User: The target is an XRE family transcriptional regulator from Desulfonatronovibrionaceae: MFKEVTGEQIRAARALLGWSQKRLAEETYMSQTPITRLERGIVDRVSTLKLVVQTLEEAGIEFVNRPDGTLGVHLLPDRNDSDKQLTENDQHLT
The starting antibody Fv, numbered sequentially along its heavy (HC) and light (LC) chains: VH: QVQLVQSGAEVKKPGASVKVSCKASGYTSTSNVIHWVRQAPGQGLEWIGKINMKTGKTHFNQKFEDRATLTVDRSTSTVYMELSSLRSEDTAVYYCAKSRAPAADYWGQGTTVTVSS VL: DIQMTQSPSSLSASVGDRVTITCRTSGNVDGFLAWYQQKPGKAPKLLIYNEINSPDAVPSRFSGSGSGTDYTLTISSLQPEDFATYYCQHFLGSPPTFGGGTKVEIK

Predicted structure:
């Protein structure tokens, strides 16, 4: 029993990046079908969901799942060089 | 085609710091993450950490969290790895590698760092 | 953190032999595991990712298999140029740890 990123959040993240489902499939080395199924809320394998989420985060997406049920998707800005304030551990993104 | 070029070999004394650069070239923006991996003489590969070139976000192996710093200069497409409080066991070849899911498929040539008194 | 246990640590085999190297993970990585080849003095080279996929230039004698926590790299017919050390690495989450390596010697 755990709360993970939803299919709607994945679709929103992809839209913020300007990516097609095909592009997301290519970035994860998957066929398009697993991506389509995840966006419909069908989780066949938790690991597939985790890899898709990781790929979107590496492209600049931040997912927000608050305890009150609020769901969010942010596109992080490009950062100027030498910003050390972001060295804090970000393991909580999954 | 993506290419990673690292700075040259370094010789340091215990207690000093070292800063290794890794310049990325190529036109793809699809992979933003650079990993750092080291290999001591005769030893295996050890993951140090990663930095996202777009966001500047970093994540470290707990072993290095107190001593390693990763930074990025987006204007030159260069990342820097700094390791402080050097000890003789930090003697290793340091690699940068460009990551995309699922794995690192581009590697720099390596930078030898020697720590000796 | 997921720990990666590779075995054997070294092996010797003849040209033409079938060689099998294993990687056991402390947690389920669901096939999100890579294999690298490293020759002395060189950076690692990616052989296998997502359990079974290979970059175009990798010879077909290299194959990956496994599931869950148990993964295998197979070299179906060992060649003289396959003398190298082989590493597994997972990439499901962070940190993406490496196995300890398997040195393959050709006799």
């Amino acid at each position: 029993m755990f709360k993970e990123v939803t299919g709607e959040q994945i679709r929103a993240a992809r839209a913020l990046l300007g990516w097609s489902q095909k592009r997301l499939a290519e970035e994860t080395y998957m066929s398009q079908t697993p991506i389509t199924r995840l966006e419909r809320g069908i989780v066949d394998r938790v690991s597939t969901l985790k890899l898709v989420v990781q790929t979107l985060e590496e492209a600049g997406i931040e997912f927000v799942n608050r305890p009150d049920g609020t769901l969010g998707v942010h596109l992080l800005p490009d950062r100027n060089d030498s910003d050390k304030q972001l060295t804090e551990n970000d393991q909580h993104l999954t | 085609q993506v290419q990673l070029v690292q700075s040259g070999a370094e010789v340091k004394k215990p207690g000093a710091s070292v800063k290794v650069s890794c310049k990325a070239s190529g036109y793809t923006s699809t992979s933003n993450v650079i990993h750092w991996v080291r290999q001591a003489p005769g030893q295996g590969l050890e993951w140090i950490g990663k930095i996202n070139m777009k966001t500047g976000k970093t994540h470290f192996n707990q072993k290095f969290e107190d001593r390693a710093t990763l930074t990025v200069d987006r204007s030159t497409s260069t990342v820097y790895m700094e390791l402080s409080s050097l000890r003789s066991e930090d003697t290793a070849v340091y690699y940068c590698a460009k990551s995309r899911a699922p794995a690192a498929d581009y590697w720099g040539q390596g930078t030898t760092v020697t720590v000796s008194s | 953190d997921i720990q990666m246990t590779q075995s054997p640590s070294s092996l010797s085999a003849s040209v033409g032999d079938r060689v099998t190297i294993t990687c056991r993970t402390s947690g389920n990585v669901d096939g999100f595991l890579a294999w690298y080849q490293q020759k002395p003095g060189k950076a690692p080279k990616l052989l296998i990712y997502n359990e079974i996929n290979s970059p175009d230039a990798v010879p077909s004698r290299f194959s990956g298999s496994g599931s869950g926590t148990d993964y295998t790299l197979t070299i179906s017919s060992l060649q003289p140029e396959d003398f190298a050390t082989y590493y597994c690495q997972h990439f499901l989450g962070s940190p993406p740890t490496f196995g300890g390596g398997t040195k393959v010697e050709i006799k």

Expert: All structures and binding effects here come from computation rather than measurement.

User: What does HC K54→Y + LC L92→Y do?

Expert: It is predicted to bind far worse than the start. HC K54 forms a salt bridge with target D78 and a backbone hydrogen bond with R79, while LC L92 rests against target K50. Tyrosine cannot supply that charge, but the mutant has no reliable pose to confirm the cause.

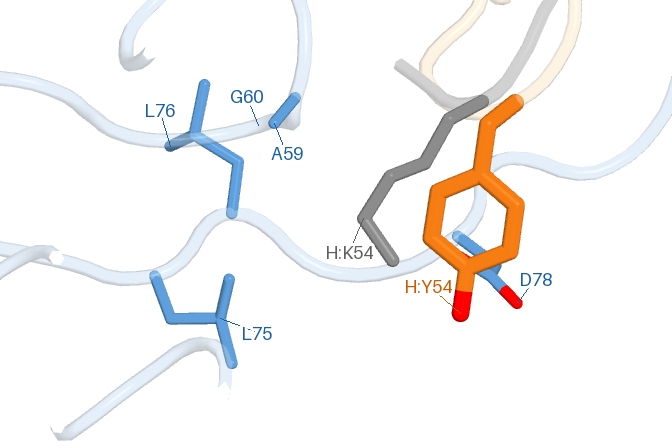
HC K54→Y overlaid on the earlier pose near target G60, L76 and D78, with old side chains gray, new ones orange and target residues blue. In every panel, a dashed line is a polar contact in that particular model; the text follows the consensus of the predictions, so the two can differ.

User: What about HC K50→E + LC G93→L?

Expert: The modelled interaction gets weaker. The original residues only graze target E58 and Q54, respectively. A glutamate near E58 may be repelled, though the mutant's placement is too uncertain to tell.

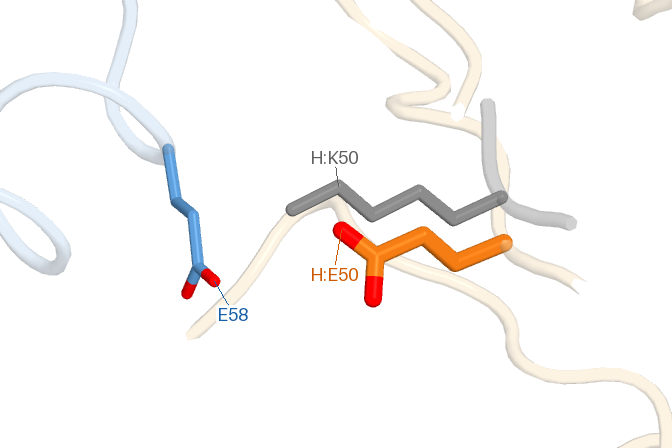
HC K50→E with target E58.

User: And HC P102→G + LC P95→A?

Expert: The predicted effect is positive, making this the running best. HC 102 gives up packing against target Y29 and just brushes Q54 and E58, while LC 95 has no stable contact either way. HC R100 and R74 gain hydrogen bonds to the target backbone at E26 and R79. Removing prolines may let the loops settle differently.

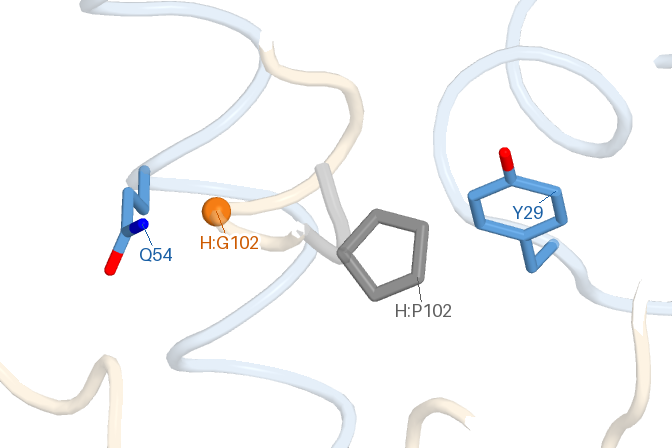
HC P102→G with target Y29 and Q54.

User: How does HC K54→G + HC A101→D fare on that background?

Expert: It is predicted to weaken binding sharply. No dependable pose emerges, but glycine cannot keep the salt bridge to target D78. Aspartate also puts a charge where alanine nestles against target T28 and L51, which may be costly.

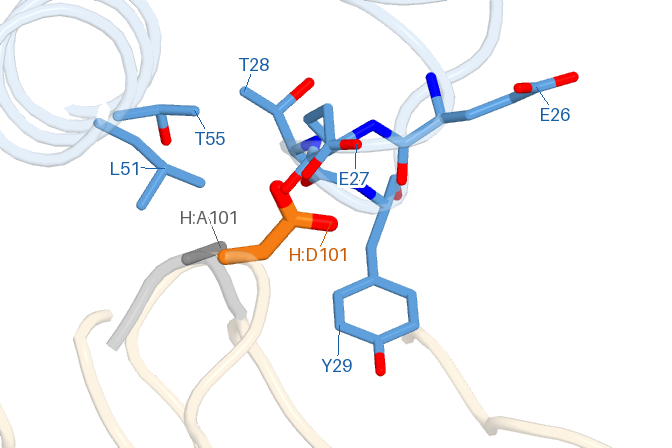
HC A101→D overlaid on the earlier pose near target T28, Y29 and L51.

User: What happens with HC T55→A + LC N53→V?

Expert: This mutant is inferior by the score. HC 55 still touches target L76, but LC 53 trades a hydrogen bond to the target Y29 backbone for packing, since valine's side chain cannot form one. HC K54 also loses contact with target G60. Either loss could contribute.

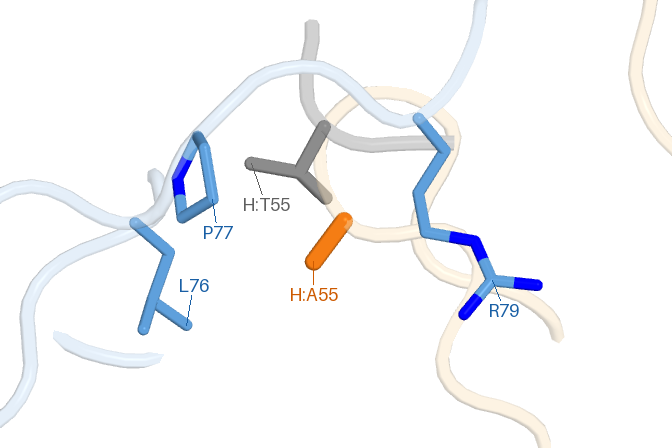
HC T55→A with target L76, P77 and R79.

User: And HC T55→S + LC Y49→R?

Expert: Predicted binding is worse. Serine exchanges packing against target L76 for a backbone hydrogen bond to R79, and arginine stays against target Y29 while bonding to the T28 backbone. However, the backbone bonds that HC R74 and R100 had gained disappear, perhaps outweighing the new ones.

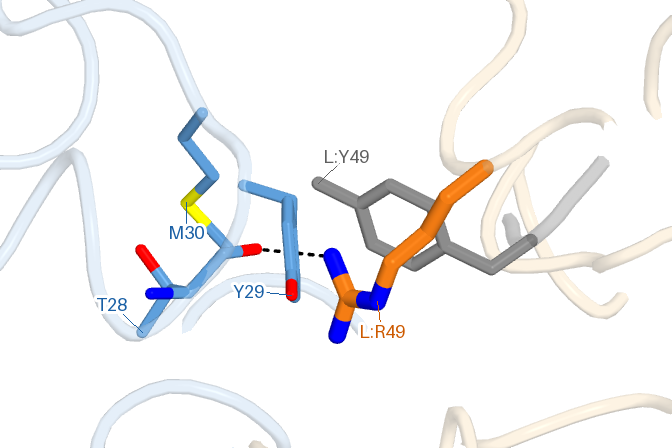
LC Y49→R with target T28, Y29 and M30.

User: What about HC T28→A + LC I52→L?

Expert: The modelled interaction is essentially unchanged, so the running best stays. HC 28 has no lasting target contact before or after, and LC 52 loses only a glancing touch on target R45.

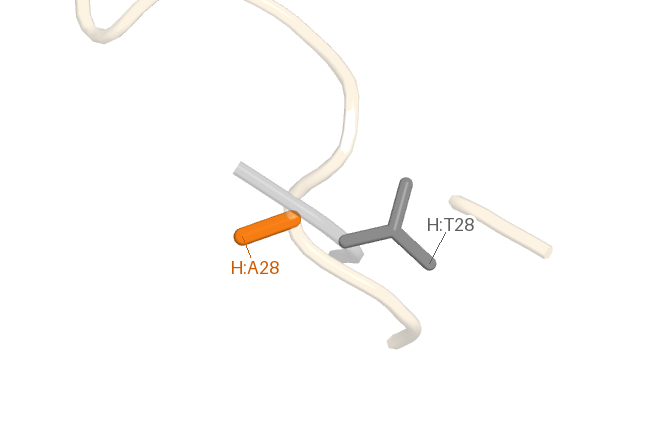
HC T28→A, with no target residue close enough to draw.

User: What does HC A103→I + LC F91→N do?

Expert: It is predicted to strengthen binding and becomes the running best. Isoleucine reaches target Y29, which alanine does not, plausibly giving the ring a hydrophobic partner. LC 91 remains marginal, near target L51. The pose shifts, adding contacts with target A59, S47 and R45 but losing backbone bonds to E26 and Y29, so neither substitution can take sole credit.

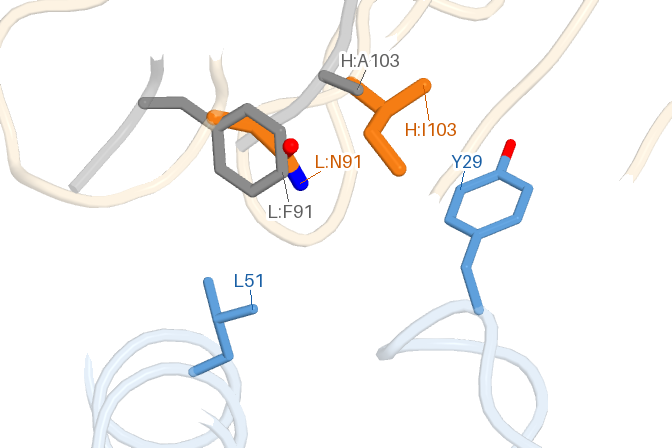
HC A103→I + LC F91→N with target Y29 and L51.

User: From there, how does HC V33→M + LC N50→Y fare?

Expert: The predicted effect is neutral, and neither is kept. Methionine lies against target E58 as valine does. LC 50 swaps a hydrogen bond to the target Y29 backbone for packing and a hydrogen bond with R45, apparently an even trade.

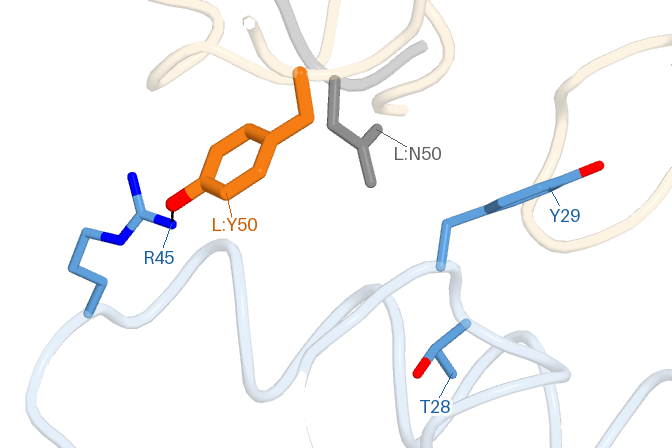
LC N50→Y with target T28, Y29 and R45.

User: And HC T30→D + HC R100→W?

Expert: The modelled interaction gets much weaker, with no trustworthy pose. In the running best, HC T30 leans on target W19, and HC R100 lies against target E27 and Y29, hydrogen bonding to the latter. Adding a negative charge and removing a positive one may suit this acidic patch poorly.

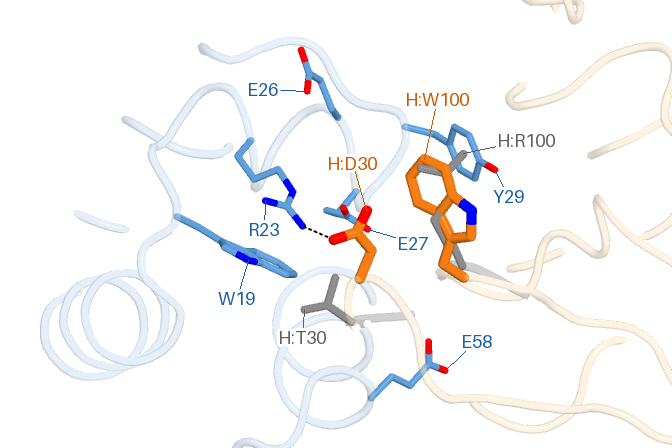
HC T30→D + HC R100→W with target W19, E26, E27 and Y29.

User: What about HC R100→H + HC D105→F?

Expert: It is predicted to bind about as well and is not carried forward. Histidine preserves the packing and hydrogen bond with target Y29, whereas phenylalanine loses both of those that aspartate makes. A new salt bridge from HC K57 to target E62 may help compensate. Arginine thus seems replaceable here.

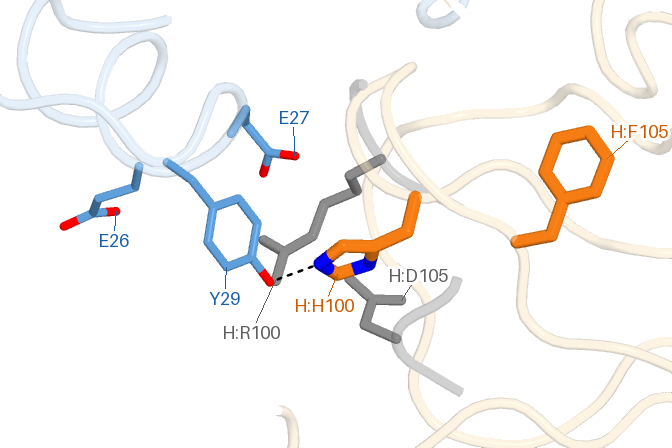
HC R100→H + HC D105→F with target E26, E27 and Y29.

User: And HC R100→W + LC G93→F?

Expert: The predicted effect is strongly negative. Tryptophan contacts target E27 and Y29, but hydrogen bonds to E27 instead of Y29. Phenylalanine only skims target K50, and contacts with A59 and R45 fade elsewhere. Both HC W100 mutants do badly, hinting that it is too bulky, though neither isolates it.

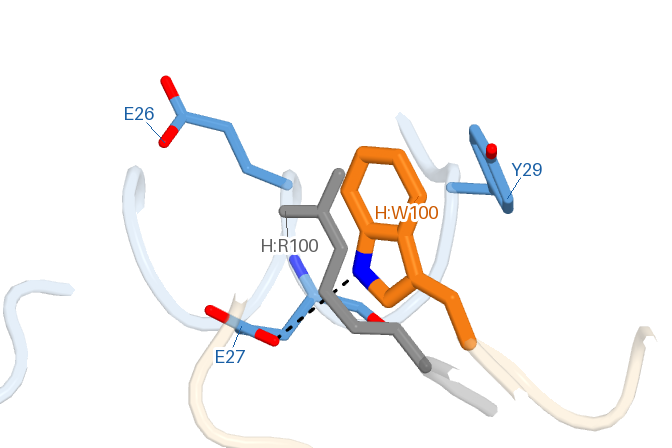
HC R100→W with target E26, E27 and Y29.

User: What happens with HC K50→P + HC G56→P?

Expert: It is predicted to weaken binding. HC 50 loses its faint touch on target E58, and HC 56 brushes target R79 instead of L86. The pose moves and gains contacts with R79 and E26, so contacts do not explain the decline. The prolines may strain CDR-H2.

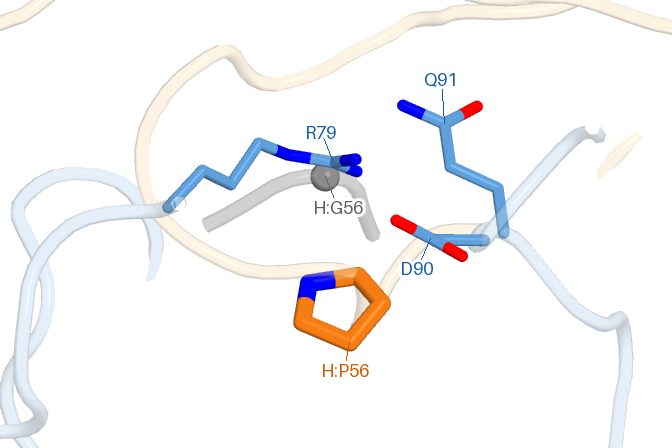
HC G56→P with target R79, D90 and Q91, the old binder overlaid on the new pose.

User: How about LC F32→Q + LC Y49→M?

Expert: This is level with the running best by the score, so it is set aside. Glutamine keeps target S47 and L51 but loses M30 and R45, and methionine still meets target Y29. In the shifted pose, LC D30 gains a salt bridge to target R45, possibly offsetting the lost packing.

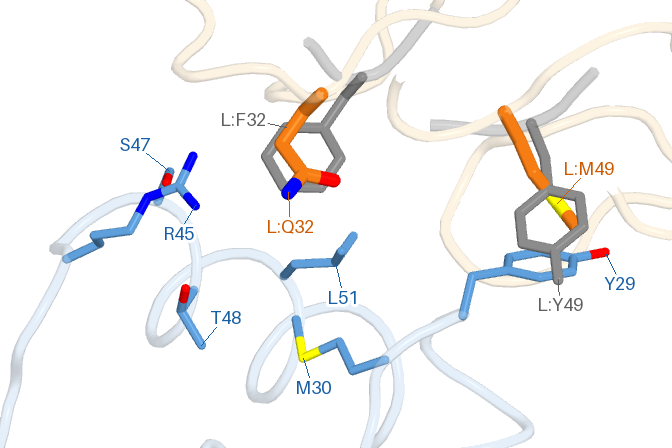
LC F32→Q + LC Y49→M with target Y29, R45, S47 and L51.

User: And HC T30→S + LC N50→K?

Expert: Predicted binding hardly changes, and neither is retained. As the pose shifts, serine replaces packing against target W19 with a hydrogen bond to E27, while lysine gives up the bond to the target Y29 backbone. Gain and loss may cancel.

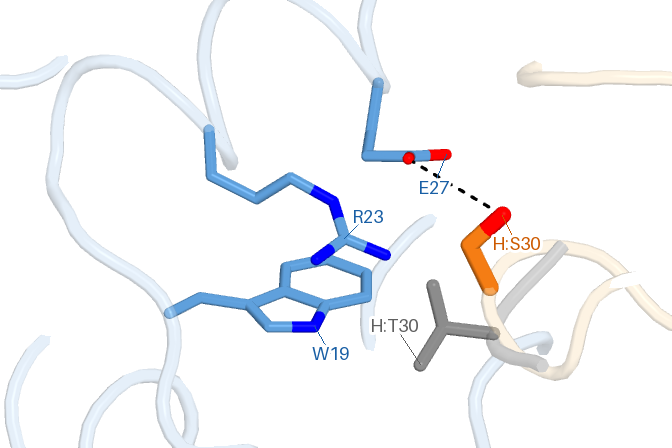
HC T30→S with target W19, R23 and E27.

User: What does LC F32→Y + LC E51→A do?

Expert: The modelled interaction gets stronger, giving a new running best. Tyrosine keeps the ring's contacts with target M30, R45, S47 and L51, and adds packing against T48 plus hydrogen bonds to R45 and T48. HC R100 regains its bond to the target E26 backbone. LC 51 makes no stable contact, so the added hydroxyl is the likelier cause, though it is not tested alone.

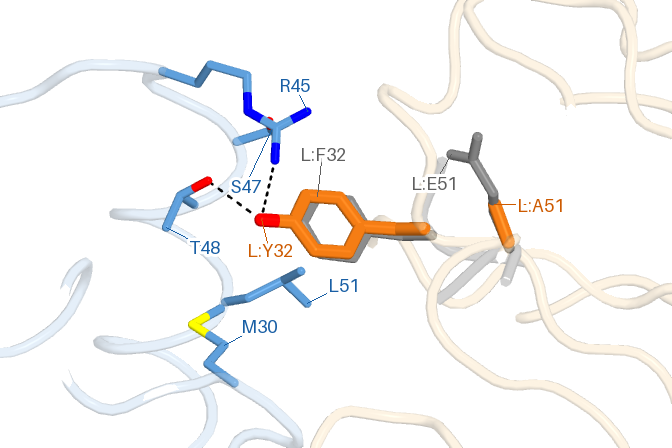
LC F32→Y + LC E51→A with target M30, R45, S47, T48 and L51.

User: Building on that, what about LC D30→P + LC Y49→P?

Expert: The mutant is predicted to bind worse. LC 30 loses its hydrogen bonds to target R45 and S47, retaining only packing against S47. LC 49 still touches target Y29, but HC D105 no longer packs there, and the target E26 bond goes. These losses probably outweigh a new backbone bond to target E88.

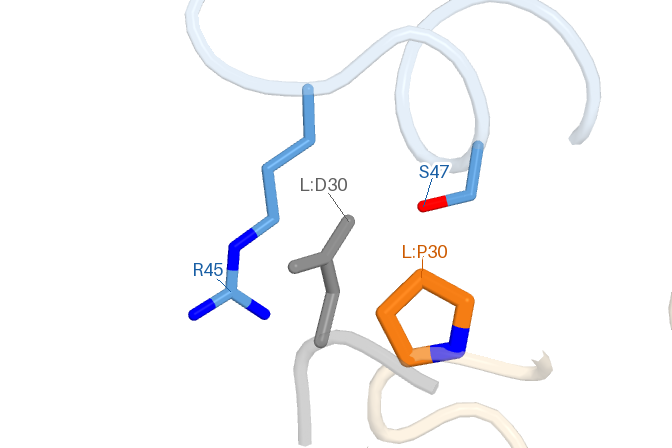
LC D30→P with target R45 and S47.

User: And LC Y32→D + LC L92→F?

Expert: It is far inferior by the score. Aspartate abandons tyrosine's whole network, merely grazing target L51, while LC 92 moves from target S47 to K50. LC D30 also loses packing against target R45. A short, charged side chain probably cannot fill the space the ring occupies.

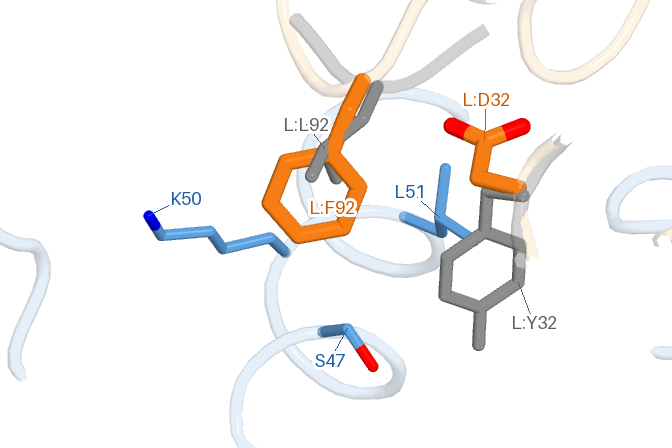
LC Y32→D + LC L92→F with target S47, K50 and L51, the old binder overlaid on the new pose.

User: Which design is best overall, and what does this target want?

Expert: The best carries HC P102→G + HC A103→I + LC F32→Y + LC E51→A + LC F91→N + LC P95→A. It is predicted to bind far better than the start, with moderate confidence in its interface: VH: QVQLVQSGAEVKKPGASVKVSCKASGYTSTSNVIHWVRQAPGQGLEWIGKINMKTGKTHFNQKFEDRATLTVDRSTSTVYMELSSLRSEDTAVYYCAKSRAGIADYWGQGTTVTVSS VL: DIQMTQSPSSLSASVGDRVTITCRTSGNVDGYLAWYQQKPGKAPKLLIYNAINSPDAVPSRFSGSGSGTDYTLTISSLQPEDFATYYCQHNLGSAPTFGGGTKVEIK

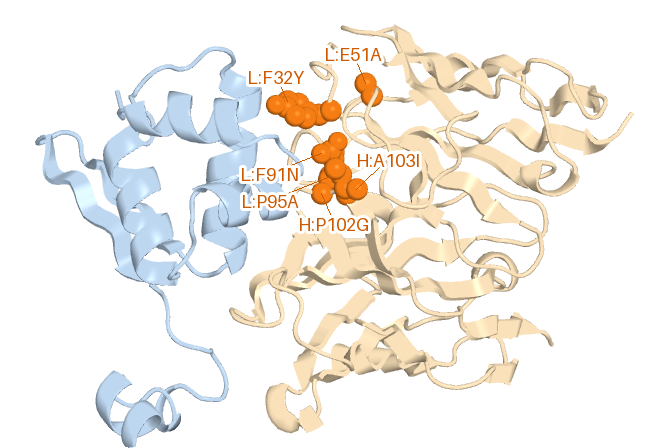
The final complex, with the target pale blue, the binder pale orange and side chains that differ from the start as orange spheres.

The predictions favor surrounding target Y29 with hydrophobic packing from HC I103 and LC Y49, and hydrogen bonds from HC R100, HC D105 and LC N50. Around target R45, S47, T48 and L51, they favor a ring with a hydroxyl at LC 32, supported by the hydrogen bonds of LC D30. Target D78 pairs with positive charges at HC K54 and R74, while HC N32 and N52 bond to the target E58 backbone.

Since substitutions come in pairs, individual preferences remain inferences. The predictions argue against replacing HC K54 or T55, tryptophan at HC 100, acidic residues at HC 30, 50 or 101 or LC 32, bulk at LC 92 or 93, and new prolines in CDR-H2 or at LC 30 and 49.